Reshaping a minibinder against YdeE

The starting design is a helical minibinder of 63 residues, and the prediction finds no settled place for it on its target, YdeE, a predicted transcriptional regulator from Rhodoferax. All structures and binding outcomes here are computed, and none has been measured in an experiment.

The target sequence, possibly one domain of the protein: MTTIFPPRLVQLAQPKQLAGIRTRTSNADEATPATGKIPALWGRFFSERVAQSVPGYTPQSALYGVYSGYASDAHGAYDLTAAVLSDTVPDGLVGSTVPAGEYLVFEGQGAMPATVVAVWGAVWQYFADAPAHPRTYAADFEEYSGDGRVAVYIGVQA

The starting binder: MMTKRELYKKLLKVSDEETREKIREIFEDVVKKYGDDDNVDDFIYELFESGDPSIVIAVLKLR

Predicted starting complex, target first:
């Protein structure tokens, strides 16, 4: 059974500072395994112990997938950074900043892949249908806290 | 400390049947190549190398 929660408006009072590894891709590239880059980015993140190289990381720390550097909107190229919170950027890693501001949070609970498909479906439906909160395309992110949910944060205008 | 088999069982619980089949196949190959032990990183790496978004999200959800 898949449960999709109503989206929640959340205020980030302070920017999130993150450190990790980055790739540039598009939804068109990710639709084809031969051109998709996101699974390999996460594979490298774990095999190179990227999180463990960041000061302050513990097994309880959340992991983040940060979408940024949008060429246009959701249809264009963007950066994805696999990262953890960090005030510093260790040698060999890149920094990412999630701006302070307002975010709509879309969450789901249930079996994969139905749940993640449904969460992103809710995102697309919300923003295609005269949204009350237009997207900024400054940064969006996925937060993985290990609690069995899929959560997607979409940056929106106040 | 979680073993490869314990992680495998958790992944099956959060995945639909089609995704379970793929995870099972990868787990069996990993056990052949590396053994059924407590080094879950070998298993996680191969799960991500599969390139399957459903598997990737399942791993991230559980870790």
């Amino acid at each position: 059974m898949t449960t999709i929660f109503p989206p929640r408006l959340v205020q980030l009072a302070q920017p999130k500072q993150l450190a990790g590894i980055r790739t540039r891709t598009s939804n068109a590239d990710e639709a084809t395994p031969a051109t998709g880059k996101i699974p390999a980015l996460w594979g490298r993140f774990f095999s190179e112990r990227v999180a463990q190289s960041v000061p302050g990381y513990t097994p309880q720390s959340a992991l983040y997938g940060v979408y940024s550097g949008y060429a246009s909107d959701a249809h264009g190229a963007y950066d994805l950074t696999a990262a953890v919170l960090s005030d510093t950027v260790p040698d060999g890693l890149v920094g990412s900043t999630v701006p302070a501001g307002e975010y709509l949070v879309f969450e789901g609970q249930g079996a994969m892949p139905a749940t993640v498909v449904a969460v992103w479906g809710a995102v697309w439906q919300y923003f295609a249908d005269a949204p009350a909160h237009p997207r900024t395309y400054a940064a969006d992110f996925e937060e993985y806290s290990g609690d069995g949910r899929v959560a997607v944060y979409i940056g929106v205008q106040a | 400390m979680m073993t490869k088999r314990e992680l495998y069982k958790k992944l099956l619980k959060v995945s639909d049947e089609e995704t379970r089949e793929k995870i099972r196949e990868i787990f069996e190959d990993v056990v052949k190549k590396y053994g059924d032990d407590d080094n879950v990183d070998d298993f996680i790496y191969e799960l991500f190398e599969s390139g399957d978004p459903s598997i990737v999200i399942a791993v991230l959800k559980l870790r």

Each step makes one or two replacements in the reference, meaning the best design so far, and is judged against it. The replaced residues always belong to the binder.

1. The first replacement is valine 59 to leucine, in the fourth helix, where the valine has no dependable target contact. It is predicted to weaken binding. The binder still has no clear position, so contacts cannot explain the result, and the starting design remains the reference.

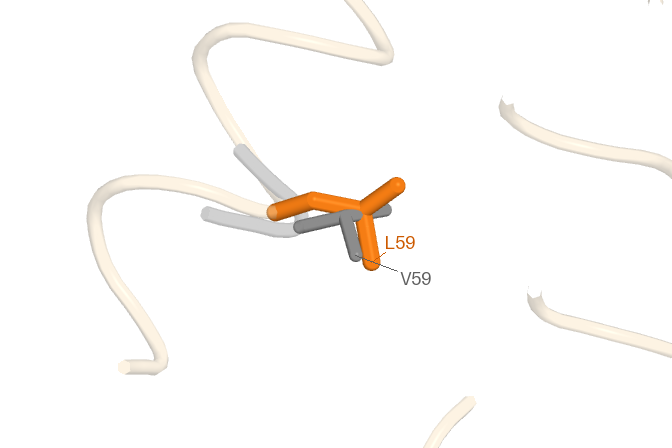
Valine 59 to leucine, with the old binder laid onto the new pose, the old side chain gray and the new one orange; target residues, blue in close-ups, are too distant to appear. The close-ups each come from a single predicted structure, whose polar contacts are dashed; the text goes by what most predictions agree on, which may be fewer bonds.

2. Tyrosine 45 to aspartate, in the third helix, comes with lysine 61 to alanine, in the fourth. Neither old residue has a defined partner. The pair comes out ahead in the prediction and becomes the reference. The binder now docks: Asp45 forms a salt bridge with target Arg49, while Ala61 rests against target Met112 and makes backbone hydrogen bonds with target Asp147 and Gly148. Both charge pairing and the close approach allowed by a small side chain may contribute.

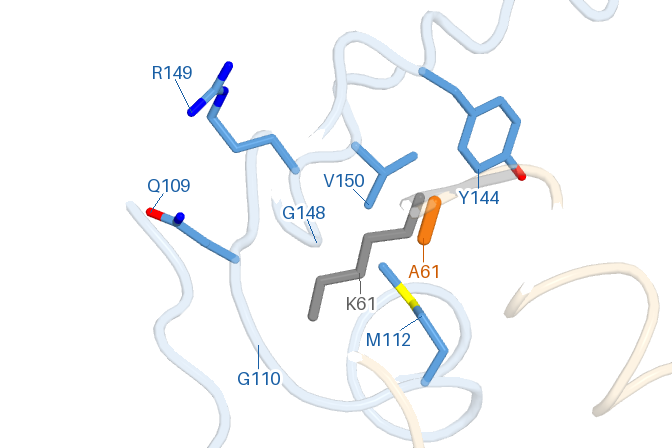
Lysine 61 to alanine, beside target Met112, Tyr144 and Gly148.

3. This step pairs serine 54 to leucine with alanine 61 to histidine, both in the fourth helix. Ser54 lies against target Pro113, and Ala61 holds target Met112, Asp147 and Gly148. Affinity is expected to fall sharply. The binder loses its defined position, perhaps because one or both larger side chains cannot fit.

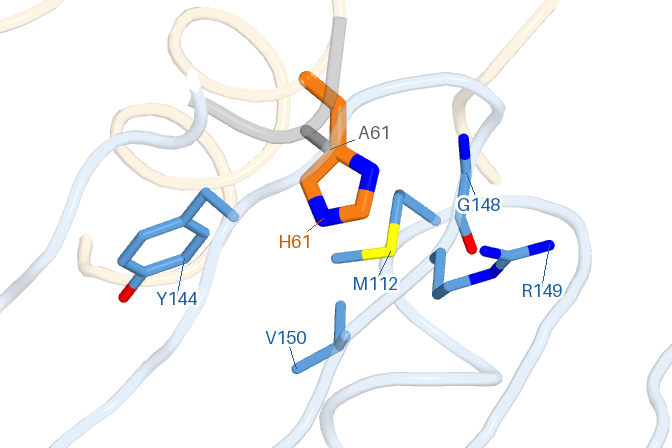
Alanine 61 to histidine, with target Met112, Tyr144 and Gly148.

4. Next come phenylalanine 48 to tyrosine and alanine 61 to tyrosine. Phe48, in the third helix, covers target Trp42, Gly43 and Phe46, while Ala61 sits by target Met112. The variant comes out far behind in the prediction and no longer docks reliably. A hydroxyl on a nonpolar patch or a ring in a tight space could each be responsible.

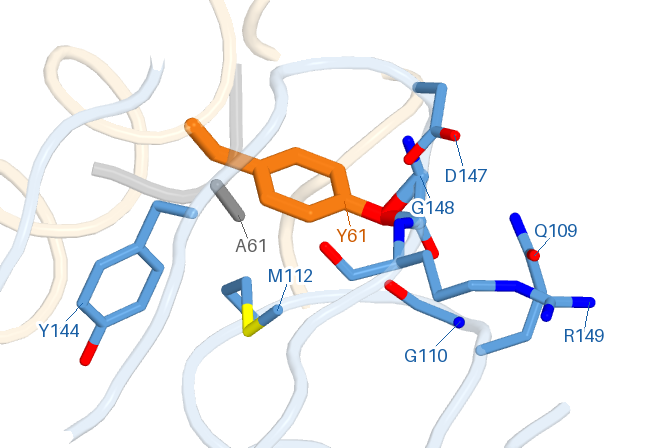
Alanine 61 to tyrosine, among target Met112, Tyr144, Asp147 and Gly148.

5. Glycine 51 to isoleucine alters a loop residue that only grazes target Pro39. This is predicted to be very harmful, leaving the binder's placement uncertain. So faint a contact hardly explains the loss. Glycine can adopt backbone angles that isoleucine cannot, and the turn between the third and fourth helices may need that freedom.

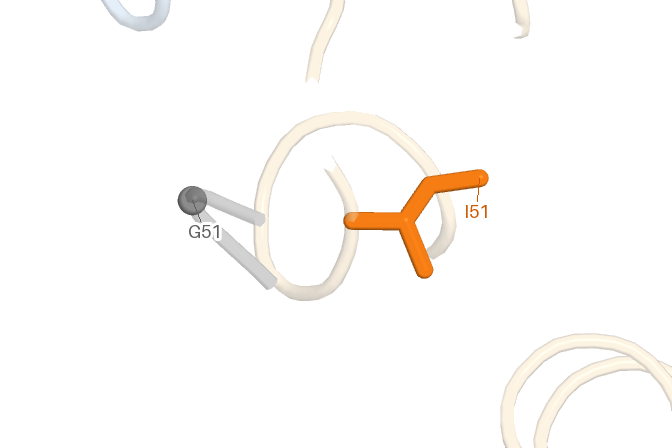
Glycine 51 to isoleucine, with the variant laid onto the earlier design's pose and no target residue near enough to draw.

6. Aspartate 16 to asparagine changes a loop residue that touches target Met112 and shares a backbone hydrogen bond with it. The replacement is expected to reduce affinity, and no clear docking remains. Asparagine could make the same backbone bond, so the contacts offer little explanation, although the negative charge may help stabilize the start of the following helix.

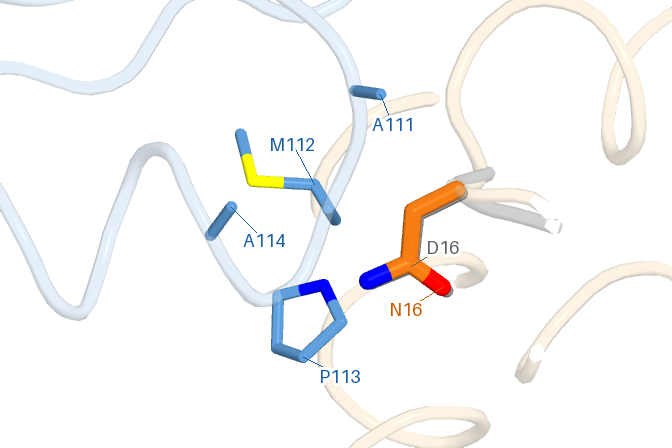
Aspartate 16 to asparagine, near target Ala111, Met112 and Pro113.

7. Alanine 58 to serine is combined with arginine 63 to isoleucine. Ala58, in the fourth helix, brushes target Met112. The terminal Arg63 lies on target Leu63 and hydrogen bonds with target Tyr57 and the backbone of Gly146. Together they are predicted to weaken binding. Ser58 keeps its faint contact, but Ile63 trades the arginine's partners for target Phe46, which binder Val59 stops touching. The lost hydrogen bonds are a plausible cost, though the serine may share the blame.

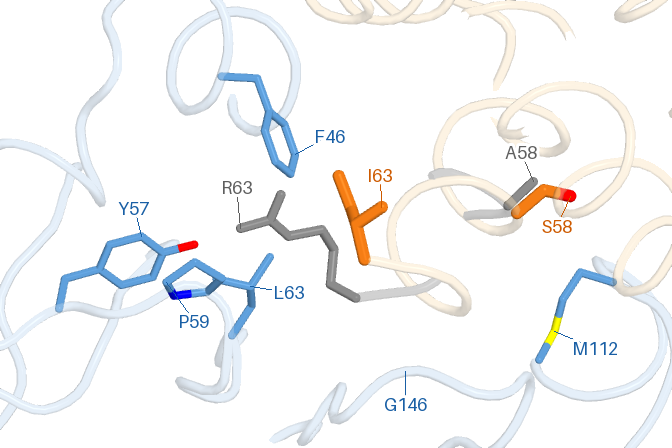
Arginine 63 to isoleucine and alanine 58 to serine, with target Phe46, Tyr57, Leu63, Met112 and Gly146.

8. Aspartate 41 to glutamine accompanies leucine 60 to methionine. Asp41, in the third helix, forms a salt bridge with target Arg49, and Leu60, in the fourth, nestles among target Trp42, Phe46 and Tyr144. The prediction puts this variant behind. Met60 keeps all three partners, whereas Gln41 offers the arginine only a hydrogen bond, which suggests that the missing charge matters.

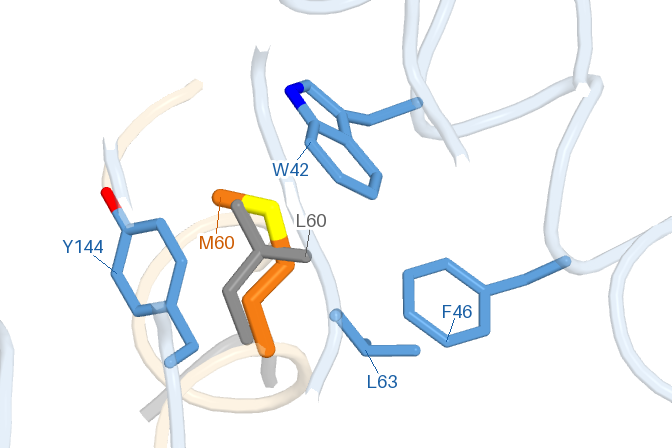
Leucine 60 to methionine, among target Trp42, Phe46, Leu63 and Tyr144.

9. Phenylalanine 48 to valine removes the ring that lies across target Trp42, Gly43 and Phe46. It is predicted to strengthen binding greatly and gives a new reference. Val48 still meets target Gly43 and Phe46, binder Leu60 gains target Leu63, and binder Val56 leaves target Pro39. The smaller side chain probably lets the binder settle more comfortably against this target helix.

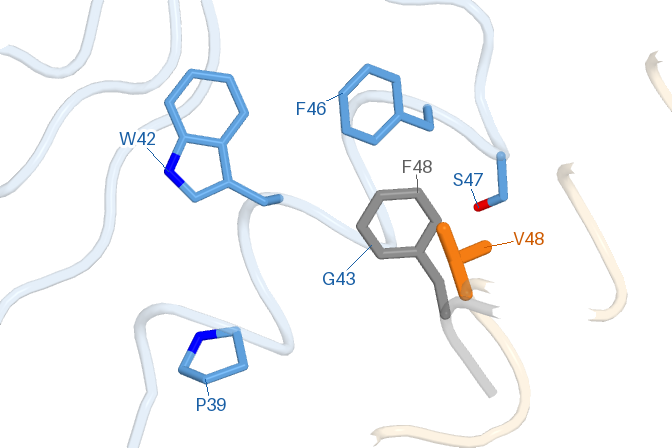
Phenylalanine 48 to valine, facing target Trp42, Gly43 and Phe46.

10. Valine 59 to leucine returns, now with leucine 62 to alanine. Val59 touches target Phe46, and Leu62, at the end of the fourth helix, skims target Gly146 and Asp147. The pair is expected to enhance affinity, and both are carried forward. Their own partners stay the same, but binder Lys13 gains a salt bridge with target Asp147, and binder Ile44 takes over from Val48 on target Phe46. A small shift in seating may be the reason. Leu59 was unfavorable in step 1, so either its context matters or Ala62 supplies the gain.

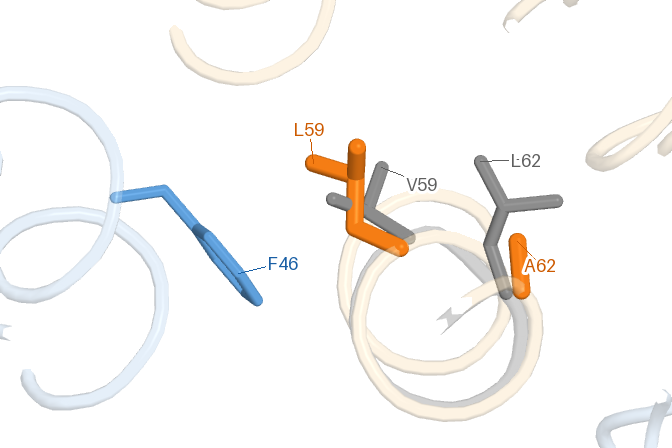
Valine 59 to leucine and leucine 62 to alanine, with target Phe46.

11. Valine 48 to leucine lengthens the side chain resting on target Gly43. This comes out behind in the prediction. Leu48 reaches target Phe46 and Ser47 instead, and binder Ile44 loses its contact with that phenylalanine. Like the original ring, leucine seems too large for the best fit here.

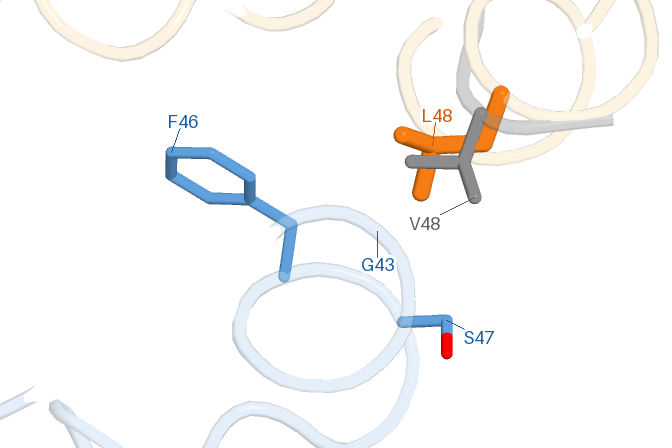
Valine 48 to leucine, beside target Gly43, Phe46 and Ser47.

12. Valine 48 to alanine is tried with leucine 60 to phenylalanine. Val48 touches target Gly43, and Leu60 fills the pocket of target Trp42, Phe46, Leu63 and Tyr144. Predicted binding weakens greatly. Ala48 keeps its partner, but Phe60 misses target Leu63, and the salt bridge from binder Lys13 disappears. The rigid ring may fit poorly, alanine may be too small, or both.

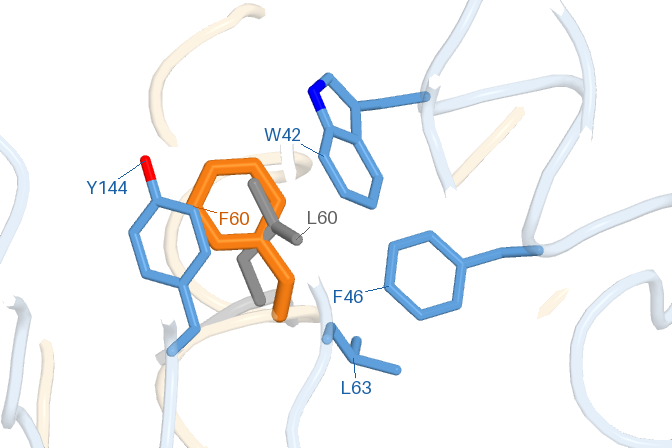
Leucine 60 to phenylalanine, among target Trp42, Phe46, Leu63 and Tyr144.

13. Aspartate 45 to alanine joins isoleucine 57 to glutamate. Asp45 pairs with target Arg49, while Ile57, in the fourth helix, covers target Met112, Pro113 and Val116. The combination is predicted to be harmful. Ala45 has no lasting contact, and Glu57 retains only target Val116 while adding a hydrogen bond to target Tyr144. That bond apparently cannot repay a lost salt bridge plus a charge placed on a nonpolar surface.

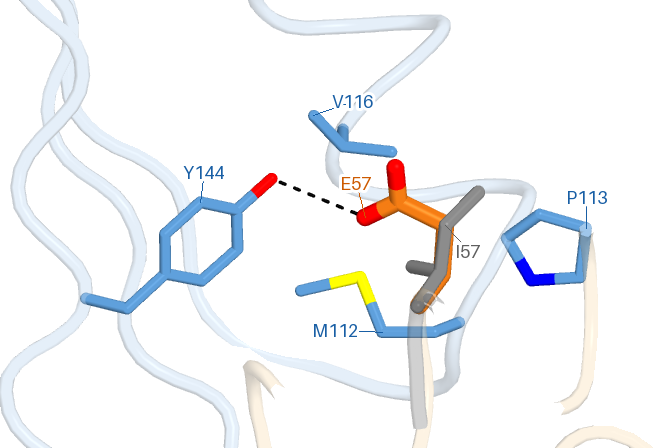
Isoleucine 57 to glutamate, with target Met112, Pro113, Val116 and Tyr144.

14. Leucine 60 to methionine is now made alone, in the pocket of target Trp42, Phe46, Leu63 and Tyr144. It is predicted to be harmless but no real gain, so the reference stays. Met60 lets go of target Leu63, while binder Val56 picks up target Gly43. A flexible nonpolar chain seems an adequate substitute, which points toward Gln41 as the trouble in step 8, albeit in an earlier reference.

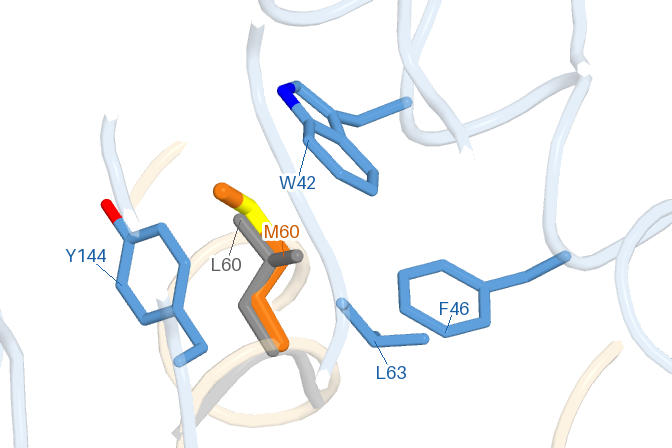
Leucine 60 to methionine, surrounded by target Trp42, Phe46, Leu63 and Tyr144.

15. Proline 53 to glutamate and alanine 61 to proline alter opposite ends of the fourth helix. Pro53 meets target Pro39, and Ala61 holds target Met112, Asp147 and Gly148. The pair is expected to reduce affinity. Both positions keep their partners, and Pro61 adds packing against target Tyr144 and Gly148. However, binder Lys13 and Val14 lose target Asp147, and binder Ile57 loses target Val116, so making room for proline may disturb its neighbors.

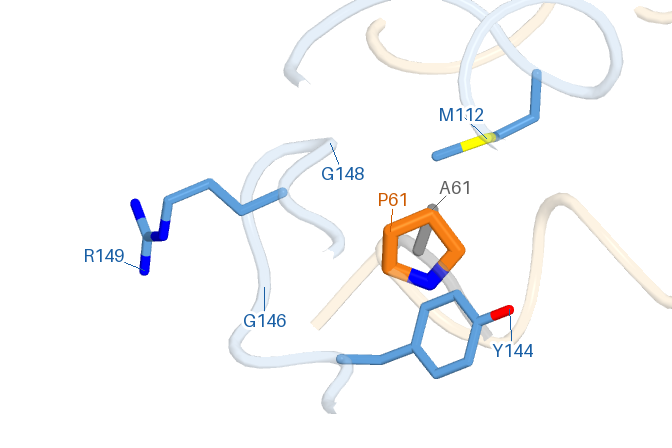
Alanine 61 to proline, near target Met112, Tyr144 and Gly148.

16. Valine 14 to leucine changes a first-helix residue that lies against target Asp147 and Gly148 and shares a backbone hydrogen bond with target Met112. The variant trails the reference in the prediction. Leu14 keeps the backbone bond but loses target Gly148, and the salt bridge from binder Lys13 breaks. Compact valine probably suits this target loop better.

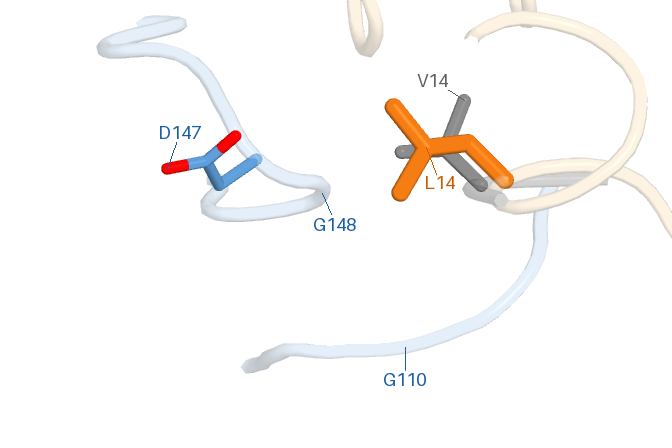
Valine 14 to leucine, beside target Gly110, Asp147 and Gly148.

17. Isoleucine 57 to tyrosine puts a ring where the binder touches target Met112, Pro113 and Val116. Predicted binding is essentially unchanged, and the reference keeps isoleucine. Of those three partners, the tyrosine retains only Val116. The contacts do not explain why this costs so little.

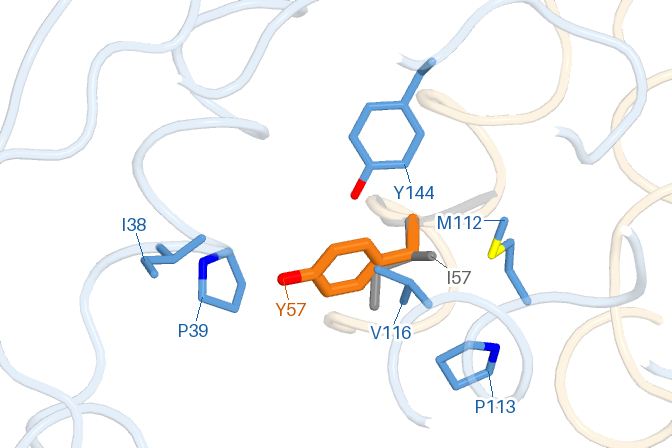
Isoleucine 57 to tyrosine, with target Pro39, Met112, Pro113 and Val116.

18. Leucine 59 to tryptophan is paired with leucine 60 to tryptophan. Both leucines touch target Phe46, and Leu60 also meets target Trp42, Leu63 and Tyr144. The result lands far behind in the prediction, with no reliable placement for the binder. Two adjacent double rings are probably more than this surface can accommodate.

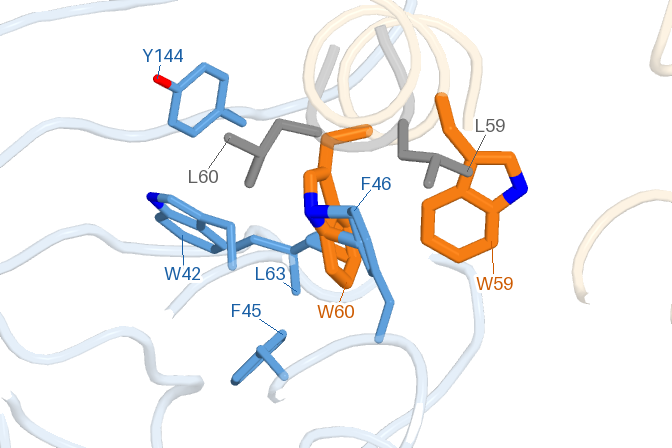
Leucines 59 and 60 to tryptophan, with target Trp42, Phe46, Leu63 and Tyr144.

19. Alanine 61 to methionine extends the residue that touches target Met112 and bonds to the backbone of target Asp147 and Gly148. It is predicted to weaken binding severely. Met61 adds packing against target Tyr144, Gly148, Arg149 and Val150 but gives up the backbone bond to Gly148. Binder Val14 also loses target Asp147, and binder Ile57 loses target Val116. The longer chain likely wedges the surfaces apart even as it touches more residues.

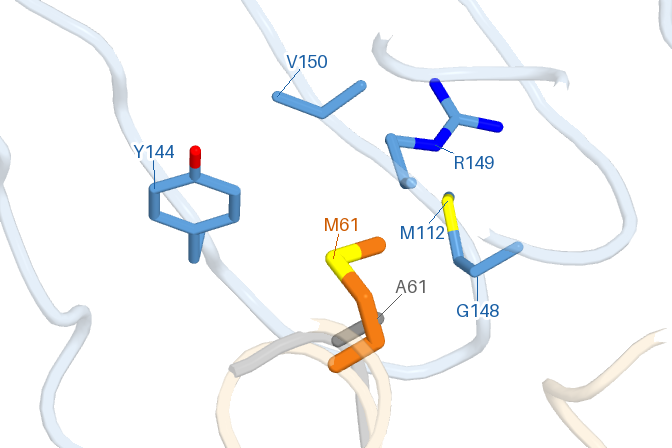
Alanine 61 to methionine, among target Met112, Tyr144, Gly148, Arg149 and Val150.

The best design overall is the reference from step 10, which is predicted to bind far better than the start and has a confidently modelled interface. It carries tyrosine 45 to aspartate, phenylalanine 48 to valine, valine 59 to leucine, lysine 61 to alanine and leucine 62 to alanine.

Its sequence: MMTKRELYKKLLKVSDEETREKIREIFEDVVKKYGDDDNVDDFIDELVESGDPSIVIALLAAR

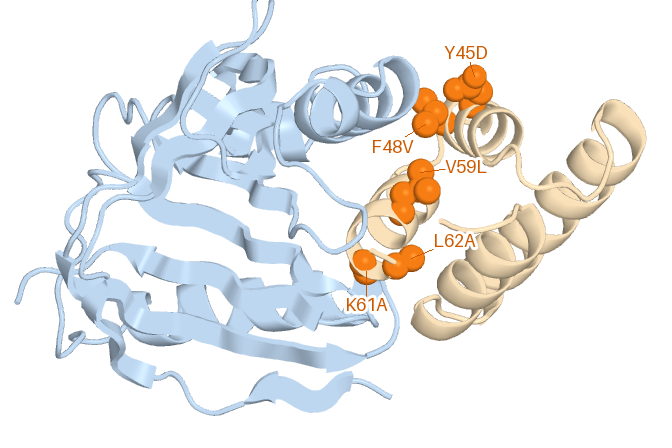
The whole final complex, with the target pale blue, the binder pale orange and the side chains that differ from the start as orange spheres.

Against this target, the predictions favor a nonpolar center built from moderately sized side chains. Binder position 60 takes leucine or methionine against target Trp42, Phe46 and Tyr144, with binder Ile44 and Leu59 also meeting Phe46. Position 57 accepts isoleucine or tyrosine beside target Val116. Two spots favor compact residues: valine at 48, facing target Gly43, and alanine at 61, where the binder's backbone bonds to target Asp147 and Gly148.

Around that center, the predictions favor complementary charges, with binder Asp41 and Asp45 on target Arg49 and binder Lys13 on target Asp147. They also favor keeping the binder's Val14 and Asp16 along the backbone of target Met112, its Gly51 in the turn and probably its terminal Arg63. The changes to avoid are extra bulk at 48 or 61 and, on the evidence of paired replacements, aromatic rings at 60 and the loss of either acid facing target Arg49.